Mutating a minibinder against a Bacteroidales propeller

The starting design was an 88-residue minibinder that sat against a two component regulator propeller from Bacteroidales, with a strand and a helix making most of the contact. The target sequence may represent just one domain of that protein.

Target: MGEGLSQTSVMSIHQDILGRMWFGTREGITIYDGNNTIVYKPWANGENRGPMKVLYGNECDFIRSNREGDVFFRTDGALMRYDIRKQEFHIVRTNGVRTLSAYKGDIWSVVEDSLFTYDPKGDSLQFRAKTN

Starting binder: MRPIPIDVEEVERRASRDYPLEIGFRASLNGREVATAIFRMDRDGDLQATMRFYNVDSDRLKEEIELAIFRKFYREHVSELRELARRR

Predicted complex (target, then binder):
Amino acid sequence: MGEGLSQTSVMSIHQDILGRMWFGTREGITIYDGNNTIVYKPWANGENRGPMKVLYGNECDFIRSNREGDVFFRTDGALMRYDIRKQEFHIVRTNGVRTLSAYKGDIWSVVEDSLFTYDPKGDSLQFRAKTN
Amino acid sequence: MRPIPIDVEEVERRASRDYPLEIGFRASLNGREVATAIFRMDRDGDLQATMRFYNVDSDRLKEEIELAIFRKFYREHVSELRELARRR
């Protein structure tokens, strides 16, 4: 019985503004809307020169939406944003992301030893404080 | 394009001090149990799950079982999750 056993974790489950469910796993994200299923897997080489149709990393967690409905998540220490209108992934930060959360419609993230908020105008993180 | 006929049923539902919502599923293929899953919501409203697979040696089959469980969870509990979110 021990042979053939395996286990996986679904580390984050989130419902986006369109009512679709996002399931963050160790090897990607599944999105289900009641009819259609979309499975996103990591990009093999990780290289990206523009908007992405694939994930930057493998593990996906801390899936949250901002007030505009864009979906943010961590993947292998990177912070990604899914543009809900364009249906495109963007990399907001490539590494060092420890957490993220949604608070009053804004995305807050701890990156290394500092706290940031996401700024939609610049598609970037804005420094707020050190955490140590 | 032939769907794999995975039967998924909810087999338990619990509430505890640390997990106000806990839902268990069993997945079967041809009458044989191939997986179990537990979905848990903690006190902060964060939802996670763990799945265990039994004698499933194909990554494609694991994905199909996983998807079947996700769809069952969605169909049966999406409205409940919306209601809990509104009360926060």

The binder's fourth strand, from D46 to Y54, paired backbone to backbone with the target's stretch from S6 to I13. Its helix lay across the target's M21, F23, T30 and Y32. Each variant was compared with the template, the best design up to that point. All structures and binding effects here are computed rather than measured, and they may be mistaken.

The first variant combined Y54I, at a strand position touching the target's L5, with F70M, where a helix ring met the target's V10, F23 and T30. The modelled interface was about as good as before, so the template stayed. I54 still reached L5, and M70 kept F23 and T30 but lost V10. Other hydrophobic side chains could apparently stand in for these rings.

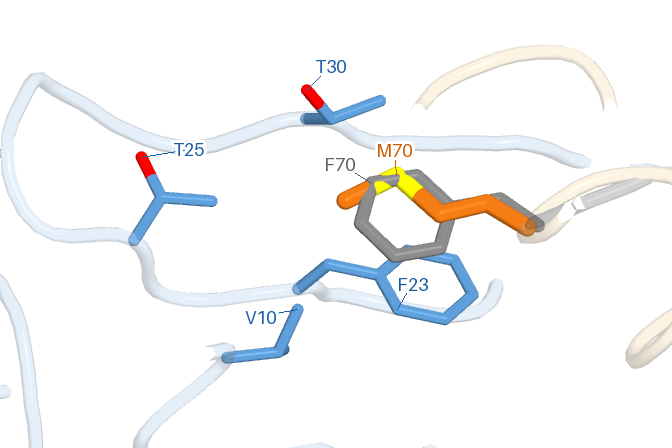
F70M beside the target's V10, F23, T25 and T30, with the old side chain gray, the new one orange and target residues blue. Dashes in these pictures mark polar contacts in a single prediction; the description keeps to bonds found in a majority of the models.

Next came A49S and Y74F. Strand residue A49 paired with and touched the target's V10, while helix residue Y74 lay against its M21, Y32, D33 and G34 and hydrogen bonded to the D33 backbone. The modelled interface deteriorated sharply, leaving no reliable placement for the binder. Phenylalanine lacks the hydroxyl for that bond, and serine brings polarity next to a valine, so either could have been responsible.

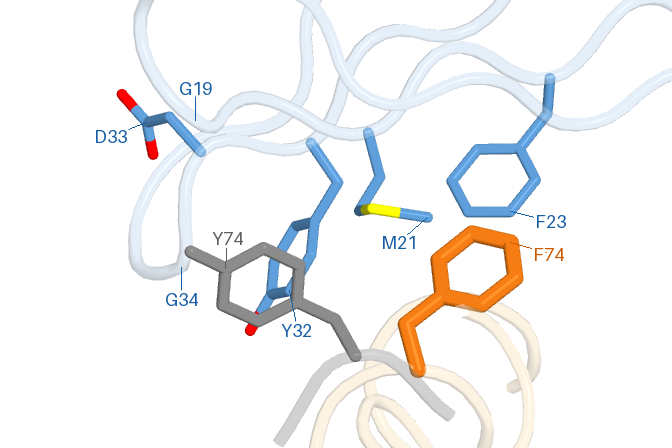
Y74F with the target's M21, F23, Y32, D33 and G34.

A49F and F70E changed two binder residues that both touched the target's V10. A large deterioration followed, and the model could not settle on a pose. Phenylalanine may have crowded the alanine's space, and glutamate would have put a charge on a largely hydrophobic patch.

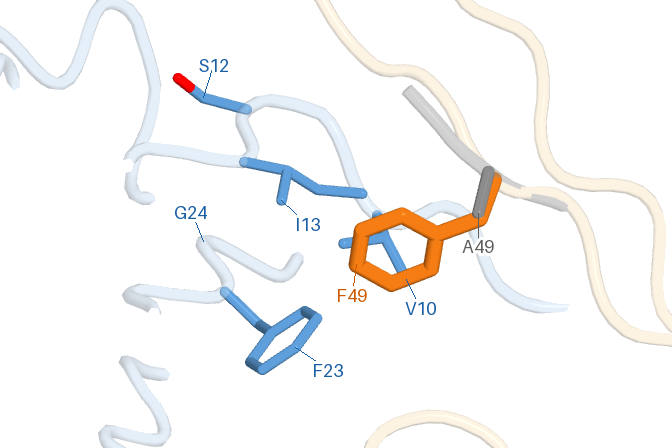
A49F with the target's V10, S12, I13 and F23.

Further along the helix, R75L and R82K replaced arginines that hydrogen bonded to the target's Y32 and Q15, respectively. The modelled interface deteriorated badly, and the binder's position became uncertain. Leucine cannot make such a bond and lysine has a shorter reach, though neither was tested alone.

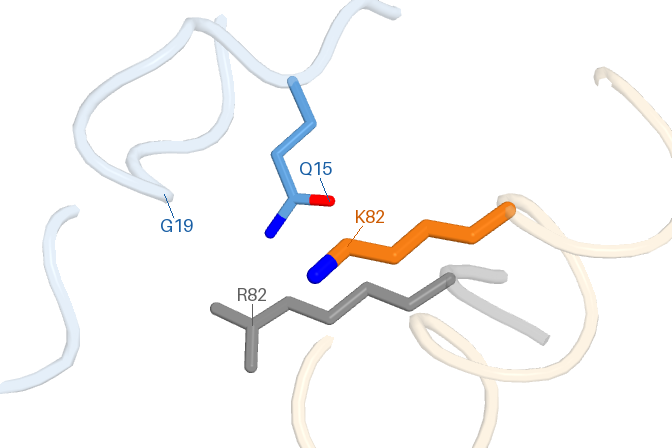
R82K near the target's Q15 and G19.

D46Q altered the strand's salt bridge partner for the target's R64, and M51H changed a residue whose backbone paired with the target's T8. This too brought a steep deterioration, with no dependable pose. Removing the charge opposite R64 is one plausible cause, and a polar ring in mid-strand is another.

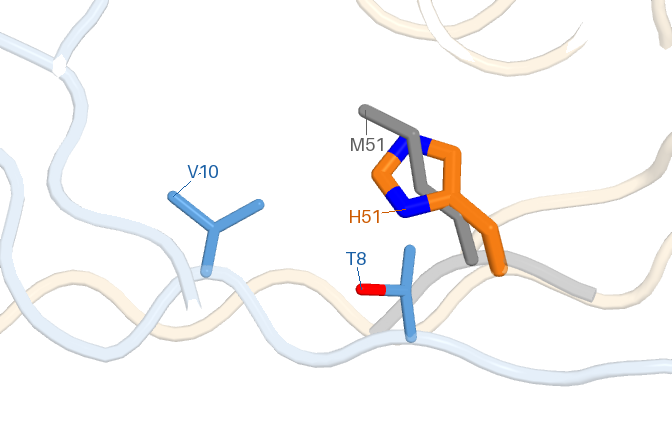
M51H beside the target's T8 and V10.

In the following variant, Q48N shortened a strand residue that touched the target's M11 and hydrogen bonded to its backbone. K62R replaced a helix lysine bonded to the target's S6. The modelled interface improved, and both mutations entered the template. N48 still touched M11 without the hydrogen bond, and R62 only grazed S6. The contacts do not explain the gain, but those bonds were evidently dispensable.

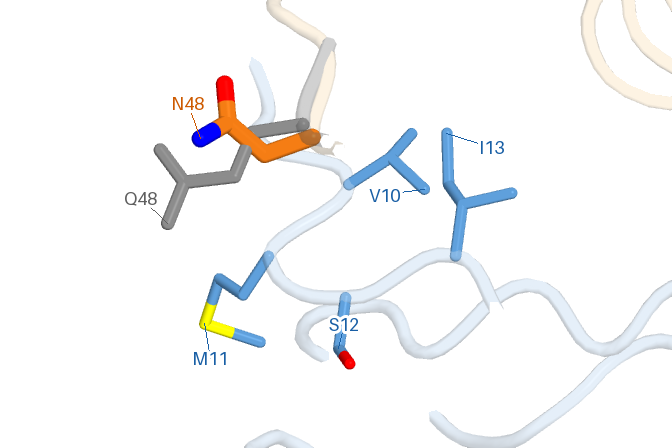
Q48N with the target's V10, M11, S12 and I13.

D57E, in a loop, and A85K, in the helix, changed residues with no lasting contact with the target. The modelled interface improved again, and both were carried forward. Neither new side chain made steady contact either. Any benefit was presumably indirect, perhaps through the binder's own fold or charge.

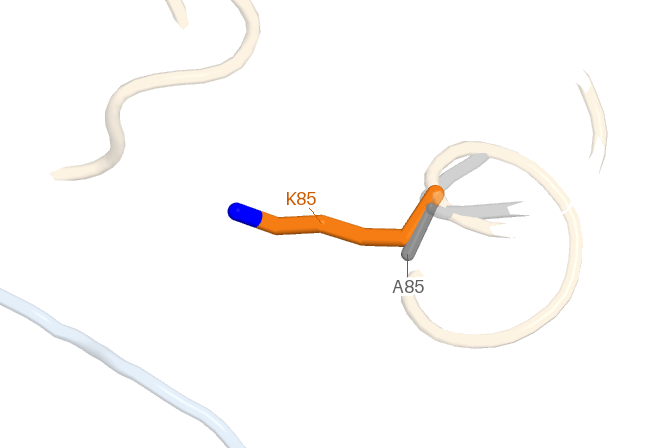
A85K, with no target residue close enough to be drawn.

L47M and M51V returned to the strand, where L47 paired with and leaned against the target's I13, and M51 paired with its T8. The modelled interface was essentially unchanged, and the mutations were not kept. All of those contacts survived. Backbone hydrogen bonds need no particular side chain, which may explain why these hydrophobic swaps were tolerated.

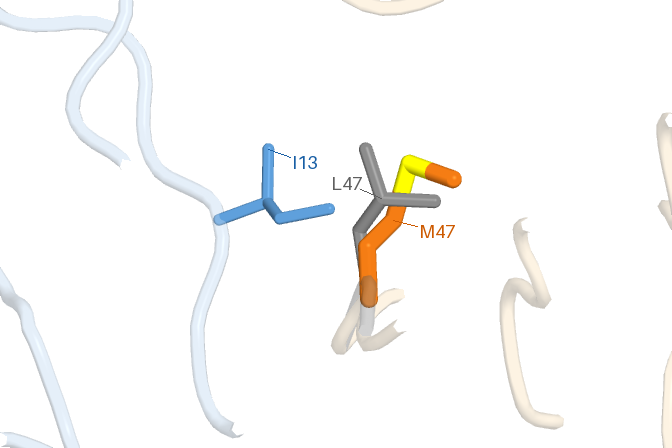
L47M next to the target's I13.

E63F and R71Q both fell on the helix. In the current template, E63 formed a salt bridge with the target's K41, while R71 rested on its Y32 and hydrogen bonded to T37. The modelled interface deteriorated. Q71 preserved the arginine's contacts, whereas F63 gave up K41 and touched the target's V39. The lost charge pair is the likelier explanation.

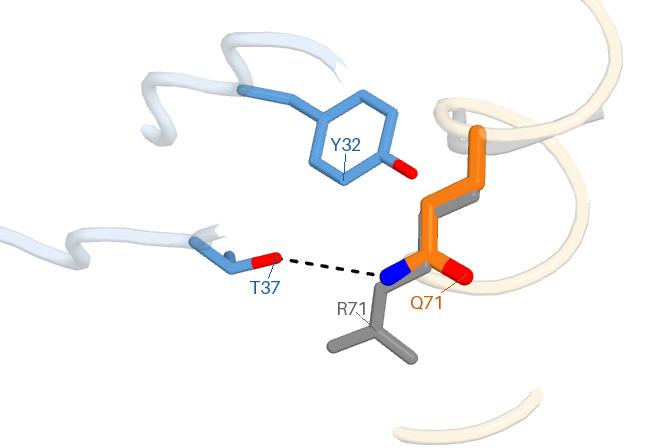
R71Q with the target's Y32 and T37.

Another variant paired T50H, at a strand residue touching the target's Q7, with E63Y, at the partner of its K41. Here the deterioration was large. H50 touched V10, and Y63 traded the salt bridge for a hydrogen bond to T30. The strand also slipped in register, with the binder's A49 now pairing with the target's M11 instead of V10. Both the slip and the missing charge could have been costly.

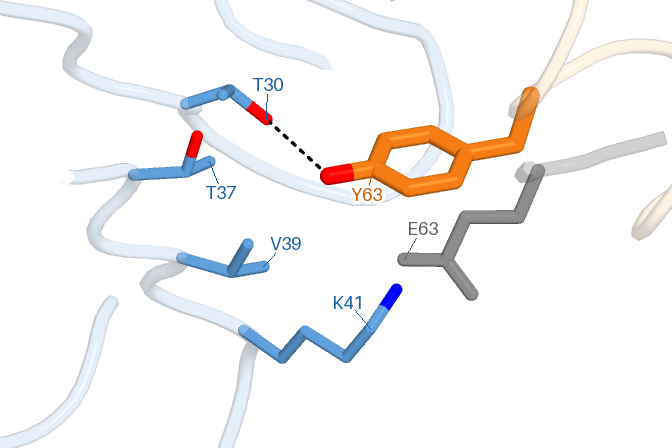
E63Y among the target's T30, T37, V39 and K41.

A49V enlarged the alanine facing the target's V10. With it, F70Y added a hydroxyl to the ring that now touched the target's V10, F23, T25 and T30. The modelled interface deteriorated severely, and no trustworthy pose emerged. Both mutations added bulk around V10, where there may have been little room.

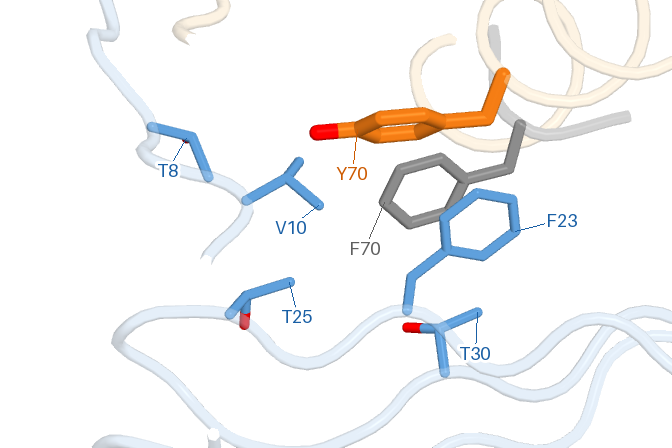
F70Y with the target's T8, V10, F23, T25 and T30.

L47K changed the strand leucine on the target's I13, and L67F the helix leucine on its T30 and V39. The result was a major deterioration in the modelled interface. The binder shifted, K47 made no steady contact, F67 kept only T30, and A49 came away from the target's V10. A charged lysine probably suited I13 poorly, though the larger ring may also have displaced the helix.

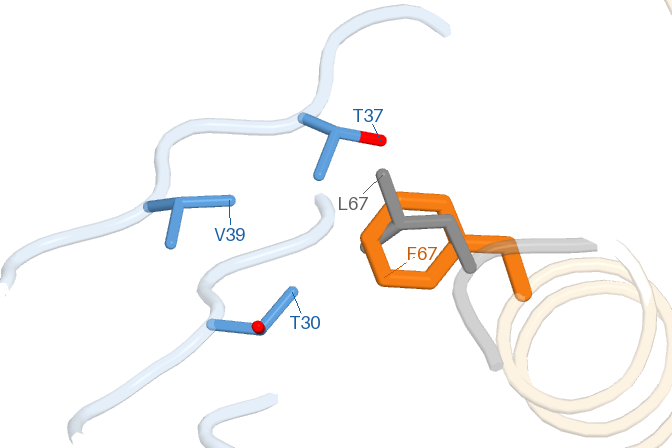
L67F near the target's T30, T37 and V39.

D46E lengthened the acid opposite the target's R64, while R62P replaced a helix residue without steady target contact. The modelled interface deteriorated, even though E46 kept the salt bridge. The binder's N55 lost its backbone bond to the target's G4. Proline tends to disturb helices and may have unsettled the neighbouring loop.

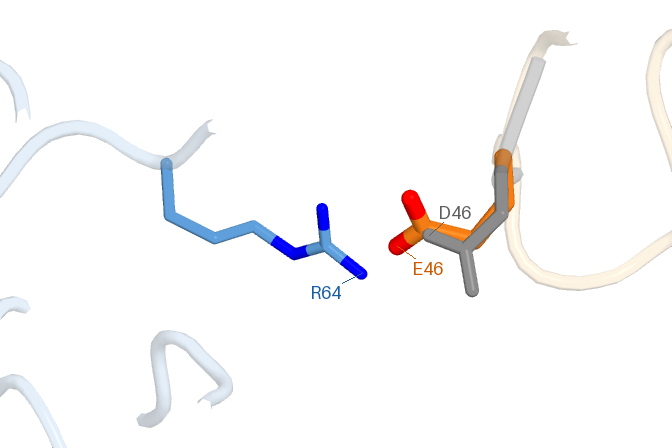
D46E opposite the target's R64.

D46W and Y74N altered the same salt bridge and the tyrosine that reached the target's D33 backbone. The modelled interface deteriorated greatly. W46 lay against R64 without a charge to pair with it, N74 kept M21 and Y32 but lost D33 and G34, and the strand slipped again. Asparagine was probably too short to span the tyrosine's site.

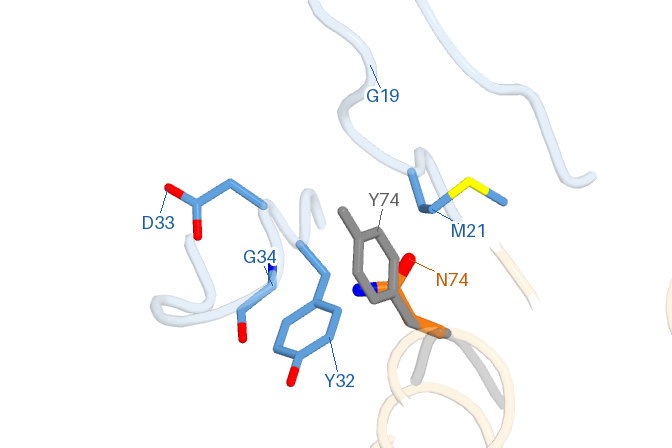
Y74N with the target's M21, Y32, D33 and G34.

Y54V, at the contact with the target's L5, was then combined with F70Y over the target's V10 and F23. The modelled interface deteriorated, although a pose remained. V54 still touched L5, but Y70 lost T25, and the binder's L67 and R71 lost T30 and T37, respectively. The hydroxyl may have nudged the helix. Since F70Y could retain a pose here, suspicion for the earlier collapse falls partly on A49V.

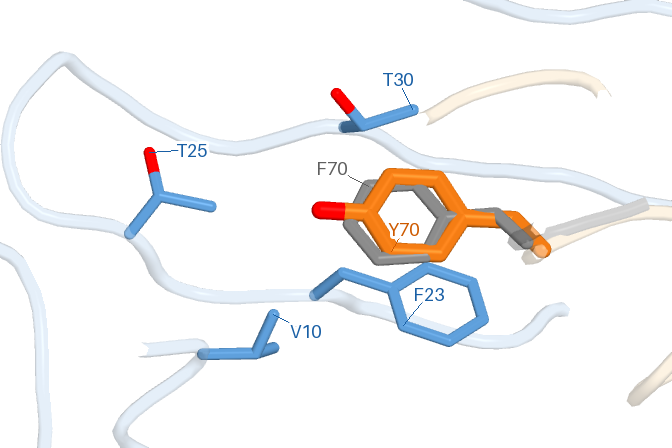
F70Y beside the target's V10, F23, T25 and T30.

N48L and F53Q both lay in the strand, where N48 touched the target's M11, and F53 paired with its S6 and covered T8. This pair also made the modelled interface deteriorate. L48 moved to S12, Q53 paired with Q7, and the binder's A49 paired with M11. The original side chains may have helped to hold the strand in register.

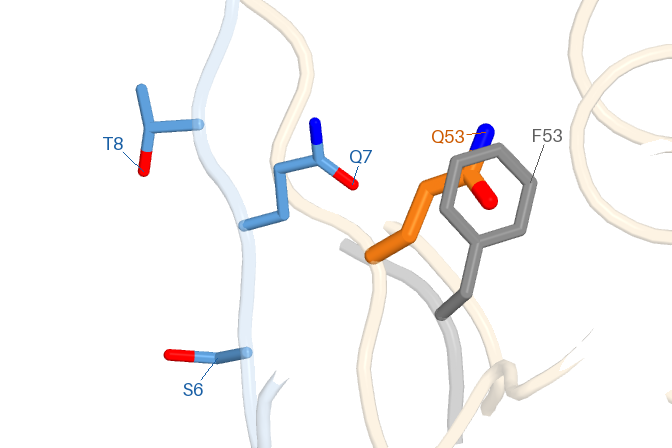
F53Q with the target's S6, Q7 and T8.

F53I replaced that same ring on the target's T8, alongside L67F over its T30 and V39. The modelled interface deteriorated steeply. I53 kept the backbone bond to S6 but no longer touched T8. F67 added a contact with T37, while the binder's R71 lost its bond to T37 and F70 lost T25. The extra bulk may have disturbed these neighbours.

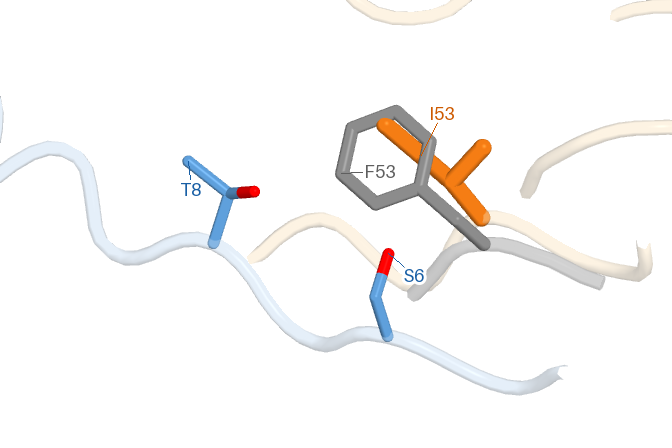
F53I beside the target's S6 and T8.

A49F and F53K changed the strand residues paired with the target's V10 and S6. Once more the modelled interface deteriorated heavily. The binder shifted, with F49 pairing with M11 and touching I13, and K53 pairing with Q7 and hydrogen bonding to S9. The new bonds apparently did not make up for the displaced strand.

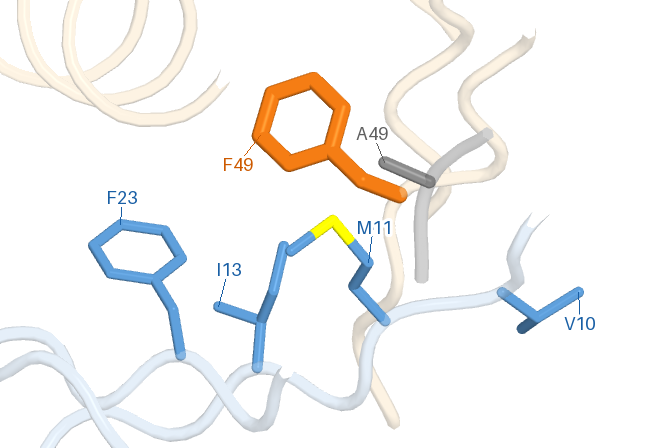
A49F with the target's V10, M11, I13 and F23.

Y54F removed a hydroxyl from the residue beside the target's L5, and R71W replaced the arginine on its Y32 and T37. The modelled interface deteriorated drastically, and the binder could not be placed with confidence. Position 54 had accepted isoleucine in an earlier pair, so the bulky tryptophan is the more likely cause.

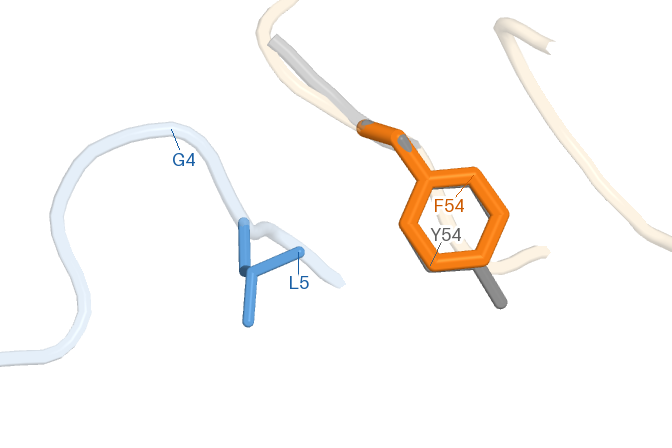
Y54F near the target's G4 and L5.

The best design overall carried Q48N, D57E, K62R and A85K. Its modelled interface was confidently placed and greatly improved over the start.

Final binder: MRPIPIDVEEVERRASRDYPLEIGFRASLNGREVATAIFRMDRDGDLNATMRFYNVESDRLREEIELAIFRKFYREHVSELRELKRRR

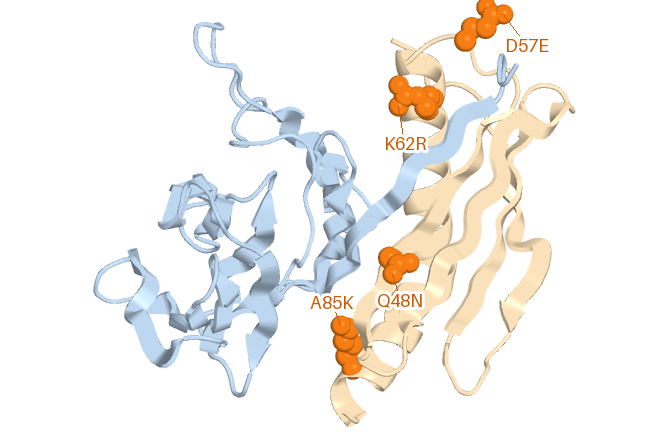
The final complex, with the target pale blue, the binder pale orange and side chains that differ from the start as orange spheres.

For this target, the predictions favor a binder strand held in register along S6 to I13. On the binder, that meant leucine or methionine at 47 against the target's I13, a small alanine at 49 against V10, methionine or valine at 51, and phenylalanine at 53 over T8. Tyrosine or isoleucine served at 54 beside L5.

On the helix, they favor leucine at 67, phenylalanine or methionine at 70 over the target's F23, a slender polar side chain at 71, and tyrosine at 74 reaching the D33 backbone. They also favor acids at binder positions 46 and 63, opposite the target's R64 and K41. The binder's R75 and R82 are less certain, since their starting contacts were absent from the final model.

The predictions argue against added bulk at 49, 67 or 71, charges on the hydrophobic contacts, proline in the helix and anything that slides the strand. Because mutations always came in pairs, each of these preferences remains an inference.